# Antibody Fv design against a DUF559 domain-containing protein

Target, from a Flavobacteriaceae bacterium: MRNRSQLELKFILLWKEVEGQPLCEEHRFHEKRKWRFDFAHIEAKVAIEIEGGIWNQSRHTKAVGYIKDCEKYNTALFNGWAVIRLPSHWITEEVLLSVKKLIEERCQTSTQNTGQAP

Starting Fv (chains H: and L:, numbered sequentially; target residues carry no prefix): VH: EVQLVESGGGLVQPGGSLRLSCSASGFLFSLYKMHWVRQVPGKGLVWISFTNDDGGNTAYADSVRGRFIISRDNAKNTLYLEMNNLRGEDTAVYYCARLFSRNNDWGQGTLVTVSS VL: DIQLTQSPDSLAVSLGERATINCKSSQSLLSDLEGFSYLNWYQQRPGQPPRLLIHWGSDRASGVPDRFSGSGFGTDFTLTITSLQAEDVAIYYCQQTQSRPYTFGQGTKLEIK

Structure prediction before any mutation:
């Protein structure tokens, strides 16, 4: 059963509005760790993380969360993921259109097997 | 900040042609699909046409399909509407619009009058 | 094409009172997400272009006062304006965005009684 925040619902609605590609929800990207992305395009290795509730955390909880996030997101990067972290004011058409184009570009490069020669 | 400025309206005879322009500023125009919406004076809003971000996907209301051509020039941040075989029923204020939930912007409109 | 019919065509309401405008769709505008519909409300003041008030059936656009609210789902929608102010004199339009052509209702003219 999925529990979706209001920010996640707004993201989903806006992603449909910009005609974004289908995304997997709660995608696990690591063989051994229980890390999940809120939304992911698996072929393109583009992930979207909705950043809510940060202002309600204690100073201690924020520091622990920051360290855990560094580990998670650095590991995702080393595994080839582009991770887009969206606080509420960044859930906009412009940002989502840019993510859509990133997915398109990564899918084109992967599909074409371009050899990368300019 | 965000501005959409229509131009090219005027008086034209039935059967004539006219080209509208919409100059965009204050946002990354090339990222966004754009629309034309018209309004007969004293009447309601009618959606006319749409183009996607690069101009490769367009759609039209039945009342204008085959007569109107939407296009864009992303290098000039400009949206166009070429109107051919104009009829009296095409008399309206024409709006250029960005119709997204969080980015909903309209120009001031340009009046097209089709009359003998 | 999806047809939208607004009622009433016009109404007059006293300052500070409540105005209610209805929009009925010929087809369901329900989205895949529960509680959301592909229905927008616009305000058009005299001599101005339209202004988005409500999107997704009930979500207020940025900068729109709390006295504007949208409700309904599927085929029957309502725009409610509480504590009516002089600046609310305008024509109000519903619009569907479920499928092209993105049709508008015929408009409802709101006046001060």

All structures and outcomes here come from computational predictions of the binding interface, not from measurements.

## Round 1: L:L33→D

L:L33→D was predicted to diminish binding. The leucine, in CDR-L1, had rested against I12 and L13, and the variant could not be placed reliably on the target. Losing that hydrophobic contact probably hurt in this loop context.

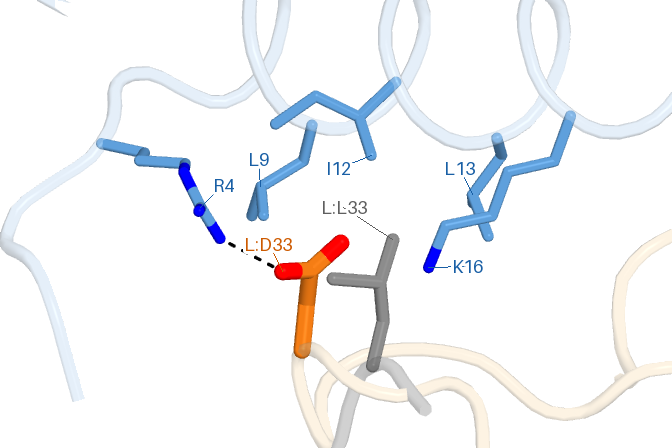
L:L33→D near R4, I12 and L13, with the old side chain gray, the new one orange and target residues blue. Here and below, any dashes link polar atoms that lie close in one sampled model; the text counts only contacts that most of the models share.

## Round 2: H:R102→L

H:R102→L scored above the starting design and became the working design. The CDR-H3 arginine had hydrogen-bonded to the I91 backbone but sat near the like-charged K10. Leucine gave up that bond, kept the contact and backbone hydrogen bond with E93, and reached L14. Replacing charge repulsion with a hydrophobic contact likely explained the gain.

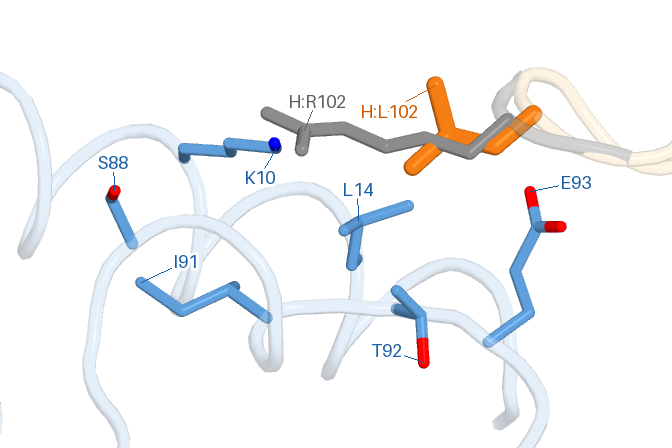
H:R102→L near K10, L14, I91 and E93.

## Round 3: H:S101→K + L:W56→K

H:S101→K + L:W56→K was predicted to be severely damaging, and no dependable binding pose emerged. The CDR-H3 serine had hydrogen-bonded to E17 and E93, while the CDR-L2 tryptophan had covered L13 and L14. Lysine may have been too long for the first site or too polar for the second.

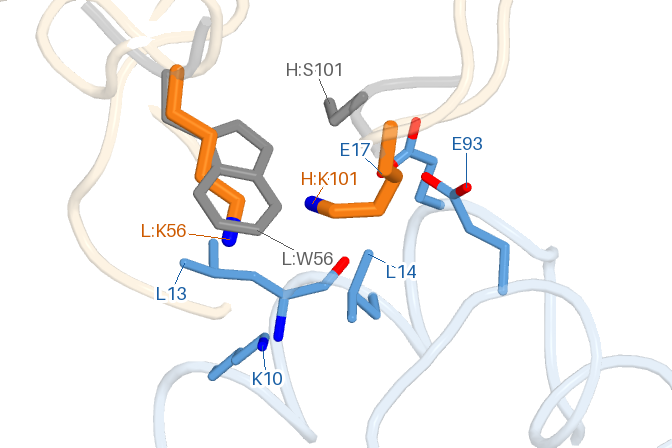
H:S101→K + L:W56→K laid onto the earlier pose, near L13, L14, E17 and E93.

## Round 4: H:L102→S + L:L33→Q

H:L102→S + L:L33→Q scored far below the working design, with an uncertain pose. Polar residues replaced two leucines, one touching L14 and E93, the other L9, I12 and L13. The hydrophobic helix face probably lost too much cover.

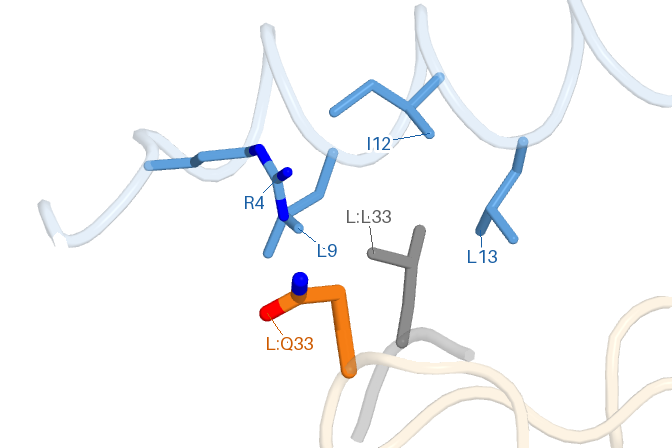
L:L33→Q near L9, I12 and L13.

## Round 5: H:Y32→M + H:L102→I

H:Y32→M + H:L102→I was predicted to weaken binding. Methionine in CDR-H1 kept the tyrosine's contacts with E94 and L97 and added E93. Isoleucine held L14 but lost E93, as did the hydrogen bonds from H:S101 and H:N103. Its branching near the backbone may have shifted CDR-H3, a cost that a new H:R98–E94 salt bridge apparently did not repay.

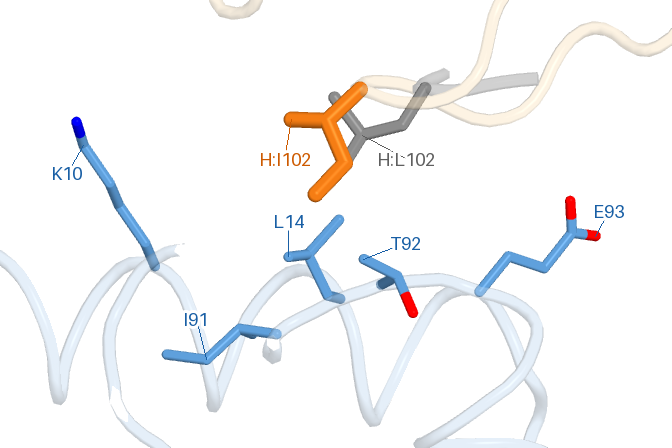
H:L102→I near L14 and E93.

## Round 6: H:Y32→L + H:N103→Q

H:Y32→L + H:N103→Q scored below the working design. Leucine traded L97 for E93, and the longer glutamine replaced the asparagine's hydrogen bonds to E93 with one to that residue's backbone. H:S101 and H:L102 also lost their backbone bonds to E93. Although H:R98 gained salt bridges to E93 and E94, the original network seemed more valuable.

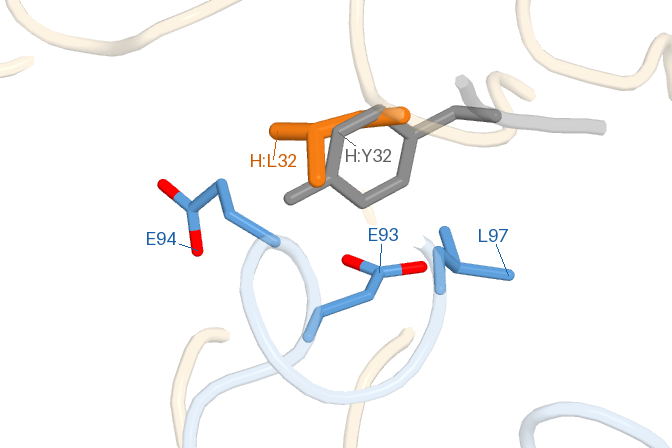
H:Y32→L near E93, E94 and L97.

## Round 7: L:E34→T + L:F36→Y

L:E34→T + L:F36→Y was predicted to boost binding, and both CDR-L1 mutations were carried forward. The glutamate had made no lasting contact, whereas the smaller, uncharged threonine nestled against L9, I12 and L13. Tyrosine kept the phenylalanine's L13 contact, added L9 and hydrogen-bonded to Q6. Either could have driven the gain. Meanwhile, L:L33 left L9 and L13 and formed a backbone hydrogen bond to R4.

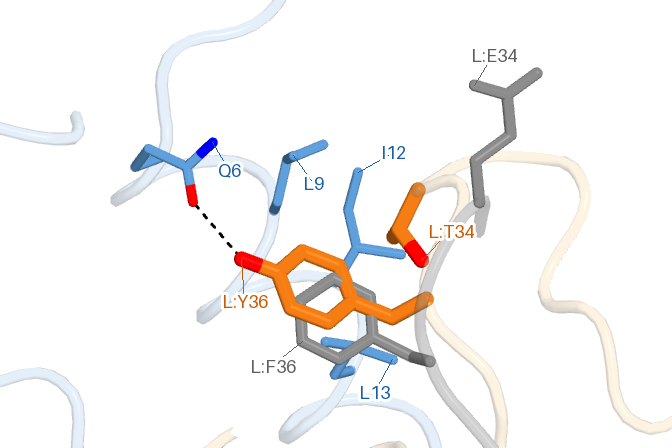
L:E34→T + L:F36→Y near Q6, L9, I12 and L13.

## Round 8: L:S31→V + L:L33→D + L:D59→T

L:S31→V + L:L33→D + L:D59→T was predicted to be advantageous, and all three entered the working design. Valine in CDR-L1 leaned on L13 and K16, where serine had only grazed L13. Aspartate gave up I12 for salt bridges with R2 and R4, and L:D32 paired with K16. Position L:59 in CDR-L2 had no stable contact before or after.

L:L33→D alone had scored lower in round 1. With neighbors now covering the hydrophobic patch, this position was perhaps free to pair with the arginines.

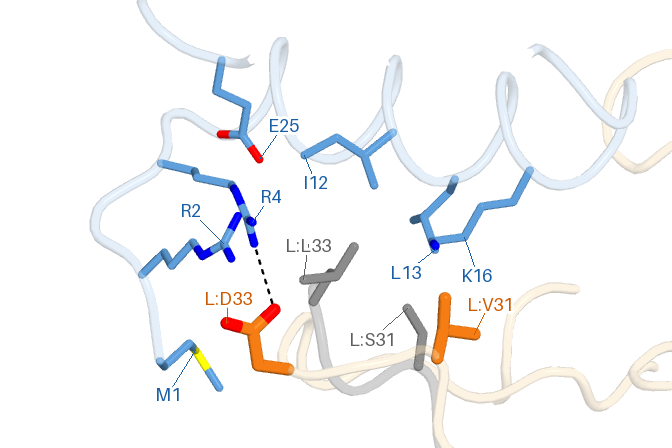
L:S31→V + L:L33→D near R2, R4, L13 and K16.

## Round 9: H:D53→E + L:Y36→F

Predicted binding fell with H:D53→E + L:Y36→F. Lengthening the CDR-H2 acid broke its salt bridge with K101, leaving it merely brushing L97 and K100. H:K33 lost its hydrogen bond to E17 and came near the like-charged K100. Phenylalanine kept the L13 contact, so the heavy-chain changes seemed the likelier cause.

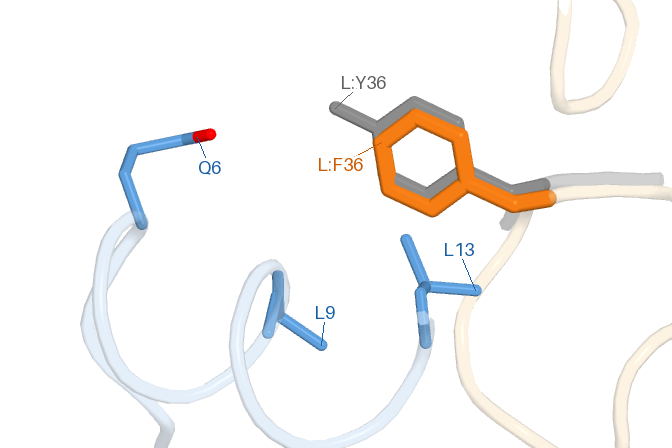
L:Y36→F near Q6, L9 and L13.

## Round 10: H:Y32→L + H:L102→F + L:Y36→R

The working design scored above H:Y32→L + H:L102→F + L:Y36→R. Leucine exchanged E94 and L97 for E93. The bulkier phenylalanine touched K10 and L14 but let go of E93, and the H:S101–E93 bond and H:D53–K101 salt bridge vanished. Arginine kept L13 and added Q6 and L9, evidently too little to offset those losses.

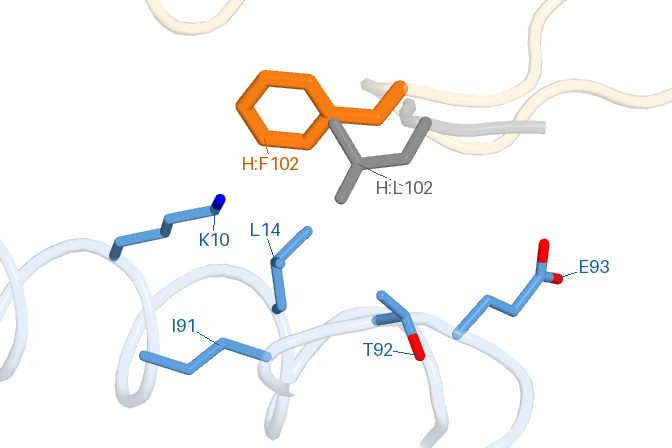
H:L102→F near K10, L14 and E93.

## Round 11: L:S37→N + L:P101→T

L:S37→N + L:P101→T was predicted to improve binding and was kept. Neither position, in CDR-L1 and CDR-L3 respectively, engaged the target steadily before or after, so direct contacts did not explain the result. The loops may have settled differently: L:Y36 regained L9, and L:Y38 met L13 and hydrogen-bonded to its backbone, while H:K33 lost its bond to E17.

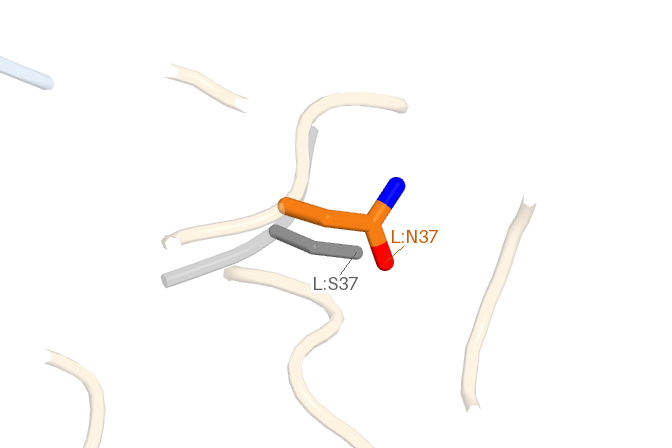
L:S37→N, with no target residue close enough to draw.

## Round 12: H:Y32→D + L:Y38→K

H:Y32→D + L:Y38→K was predicted to diminish binding sharply. Aspartate scarcely reached L97, which the tyrosine had touched. In CDR-L1, lysine only skimmed K16, whereas L:Y38 had spanned L13, K16 and E17. Salt bridges to K16 and K101 also disappeared. Both new charges sat near like charges, which probably compounded the loss of the rings.

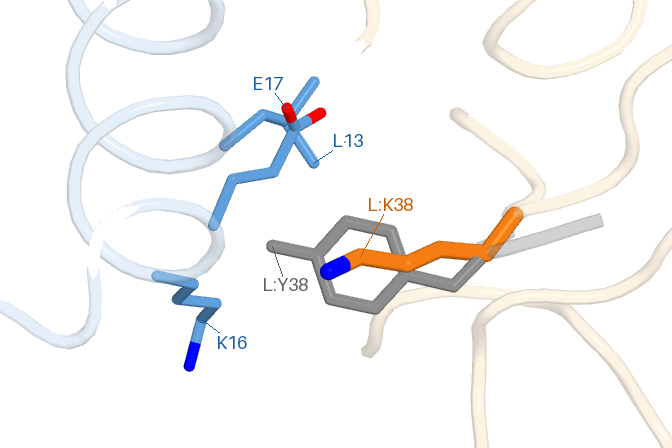
L:Y38→K near L13, K16 and E17.

## Round 13: H:L102→S + L:V31→N + L:Y36→I

H:L102→S + L:V31→N + L:Y36→I scored far lower and yielded no trustworthy pose. The replaced residues had together covered L9, L13 and L14, with the tyrosine also bonding to Q6. As in round 4, reduced hydrophobic cover was a plausible cause, though serine was never tested alone.

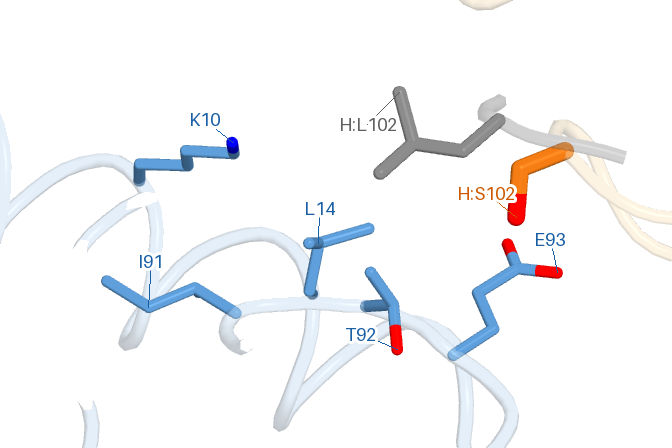
H:L102→S near L14 and E93.

## Round 14: H:L31→I + H:S101→N

H:L31→I + H:S101→N was predicted to be damaging. In CDR-H1, isoleucine contacted E94 and L97 instead of K101. Asparagine retained a hydrogen bond to E17 and the backbone bond to E93, but lost the backbone bond to E17. That site may suit a smaller side chain.

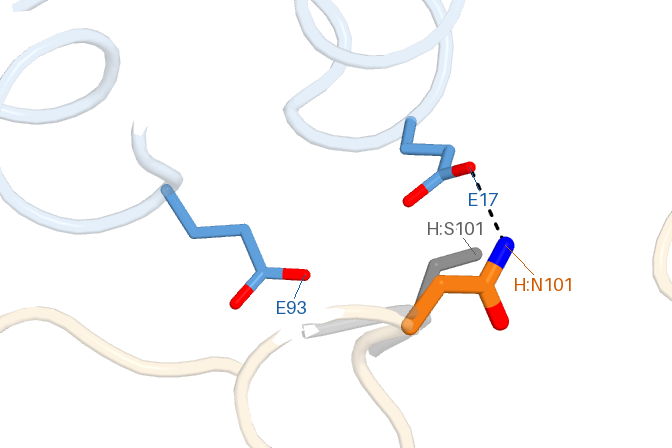
H:S101→N near E17 and E93.

## Round 15: H:F100→L + L:D33→S

H:F100→L + L:D33→S fell far below the working design, and its placement was unreliable. The CDR-H3 ring had lain against E17, V18 and E93, and the aspartate had paired with R4. Leucine offers less surface and serine no charge, so either could have contributed.

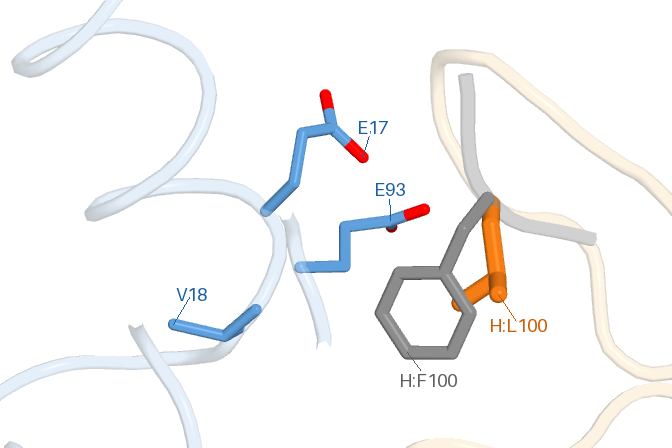
H:F100→L near E17, V18 and E93.

## Round 16: H:Y32→F + L:R100→L

H:Y32→F + L:R100→L was predicted to be tolerated, scoring about level, and was not adopted. Phenylalanine kept L97 and added E94. Leucine in CDR-L3 lost the arginine's salt bridge with E19. That bridge may have been dispensable, or the two effects may have cancelled.

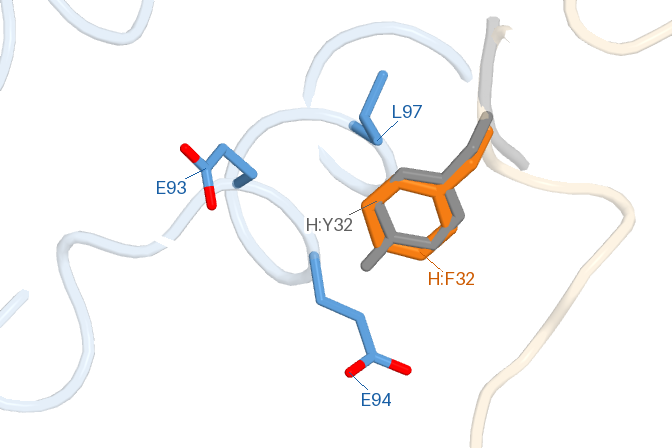
H:Y32→F near E93, E94 and L97.

## The final design

The best design, from round 11, scored far above the start and had a confidently predicted interface. It carried H:R102→L and the light-chain mutations L:S31→V + L:L33→D + L:E34→T + L:F36→Y + L:S37→N + L:D59→T + L:P101→T.

Final sequence: VH: EVQLVESGGGLVQPGGSLRLSCSASGFLFSLYKMHWVRQVPGKGLVWISFTNDDGGNTAYADSVRGRFIISRDNAKNTLYLEMNNLRGEDTAVYYCARLFSLNNDWGQGTLVTVSS VL: DIQLTQSPDSLAVSLGERATINCKSSQSLLVDDTGYNYLNWYQQRPGQPPRLLIHWGSTRASGVPDRFSGSGFGTDFTLTITSLQAEDVAIYYCQQTQSRTYTFGQGTKLEIK

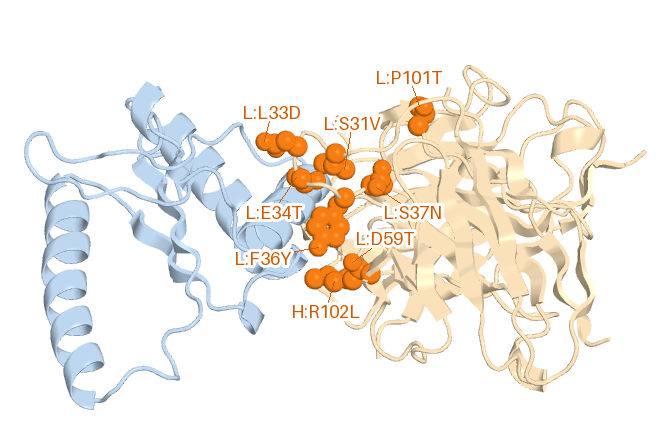
The final complex, with the target pale blue, the binder pale orange and side chains that differ from the start as orange spheres.

## What this target wants

The predictions favor covering the L9, L13 and L14 helix face with uncharged or aromatic side chains: L:V31, L:T34, L:Y36, L:Y38, L:W56 and H:L102. Leucine over arginine at H:102, near K10, was the only gain isolated to one mutation.

They also favor a CDR-H3 that preserves its hydrogen bonds to E17 and E93, with small polar residues at H:101 and H:103, and a ring at H:100 against V18. An aromatic residue at H:32 suited L97.

Around the rim, the models favor complementary charges: H:D53 with K101, H:K33 with E19, L:D32 with K16, and L:D33 with R4, the last apparently only when its neighbors cover the hydrophobic patch.

The predictions argue against replacing the core rings and H:L102 with charged or small polar residues, placing like charges together, or reshaping CDR-H3 so that it loses its hold on E93.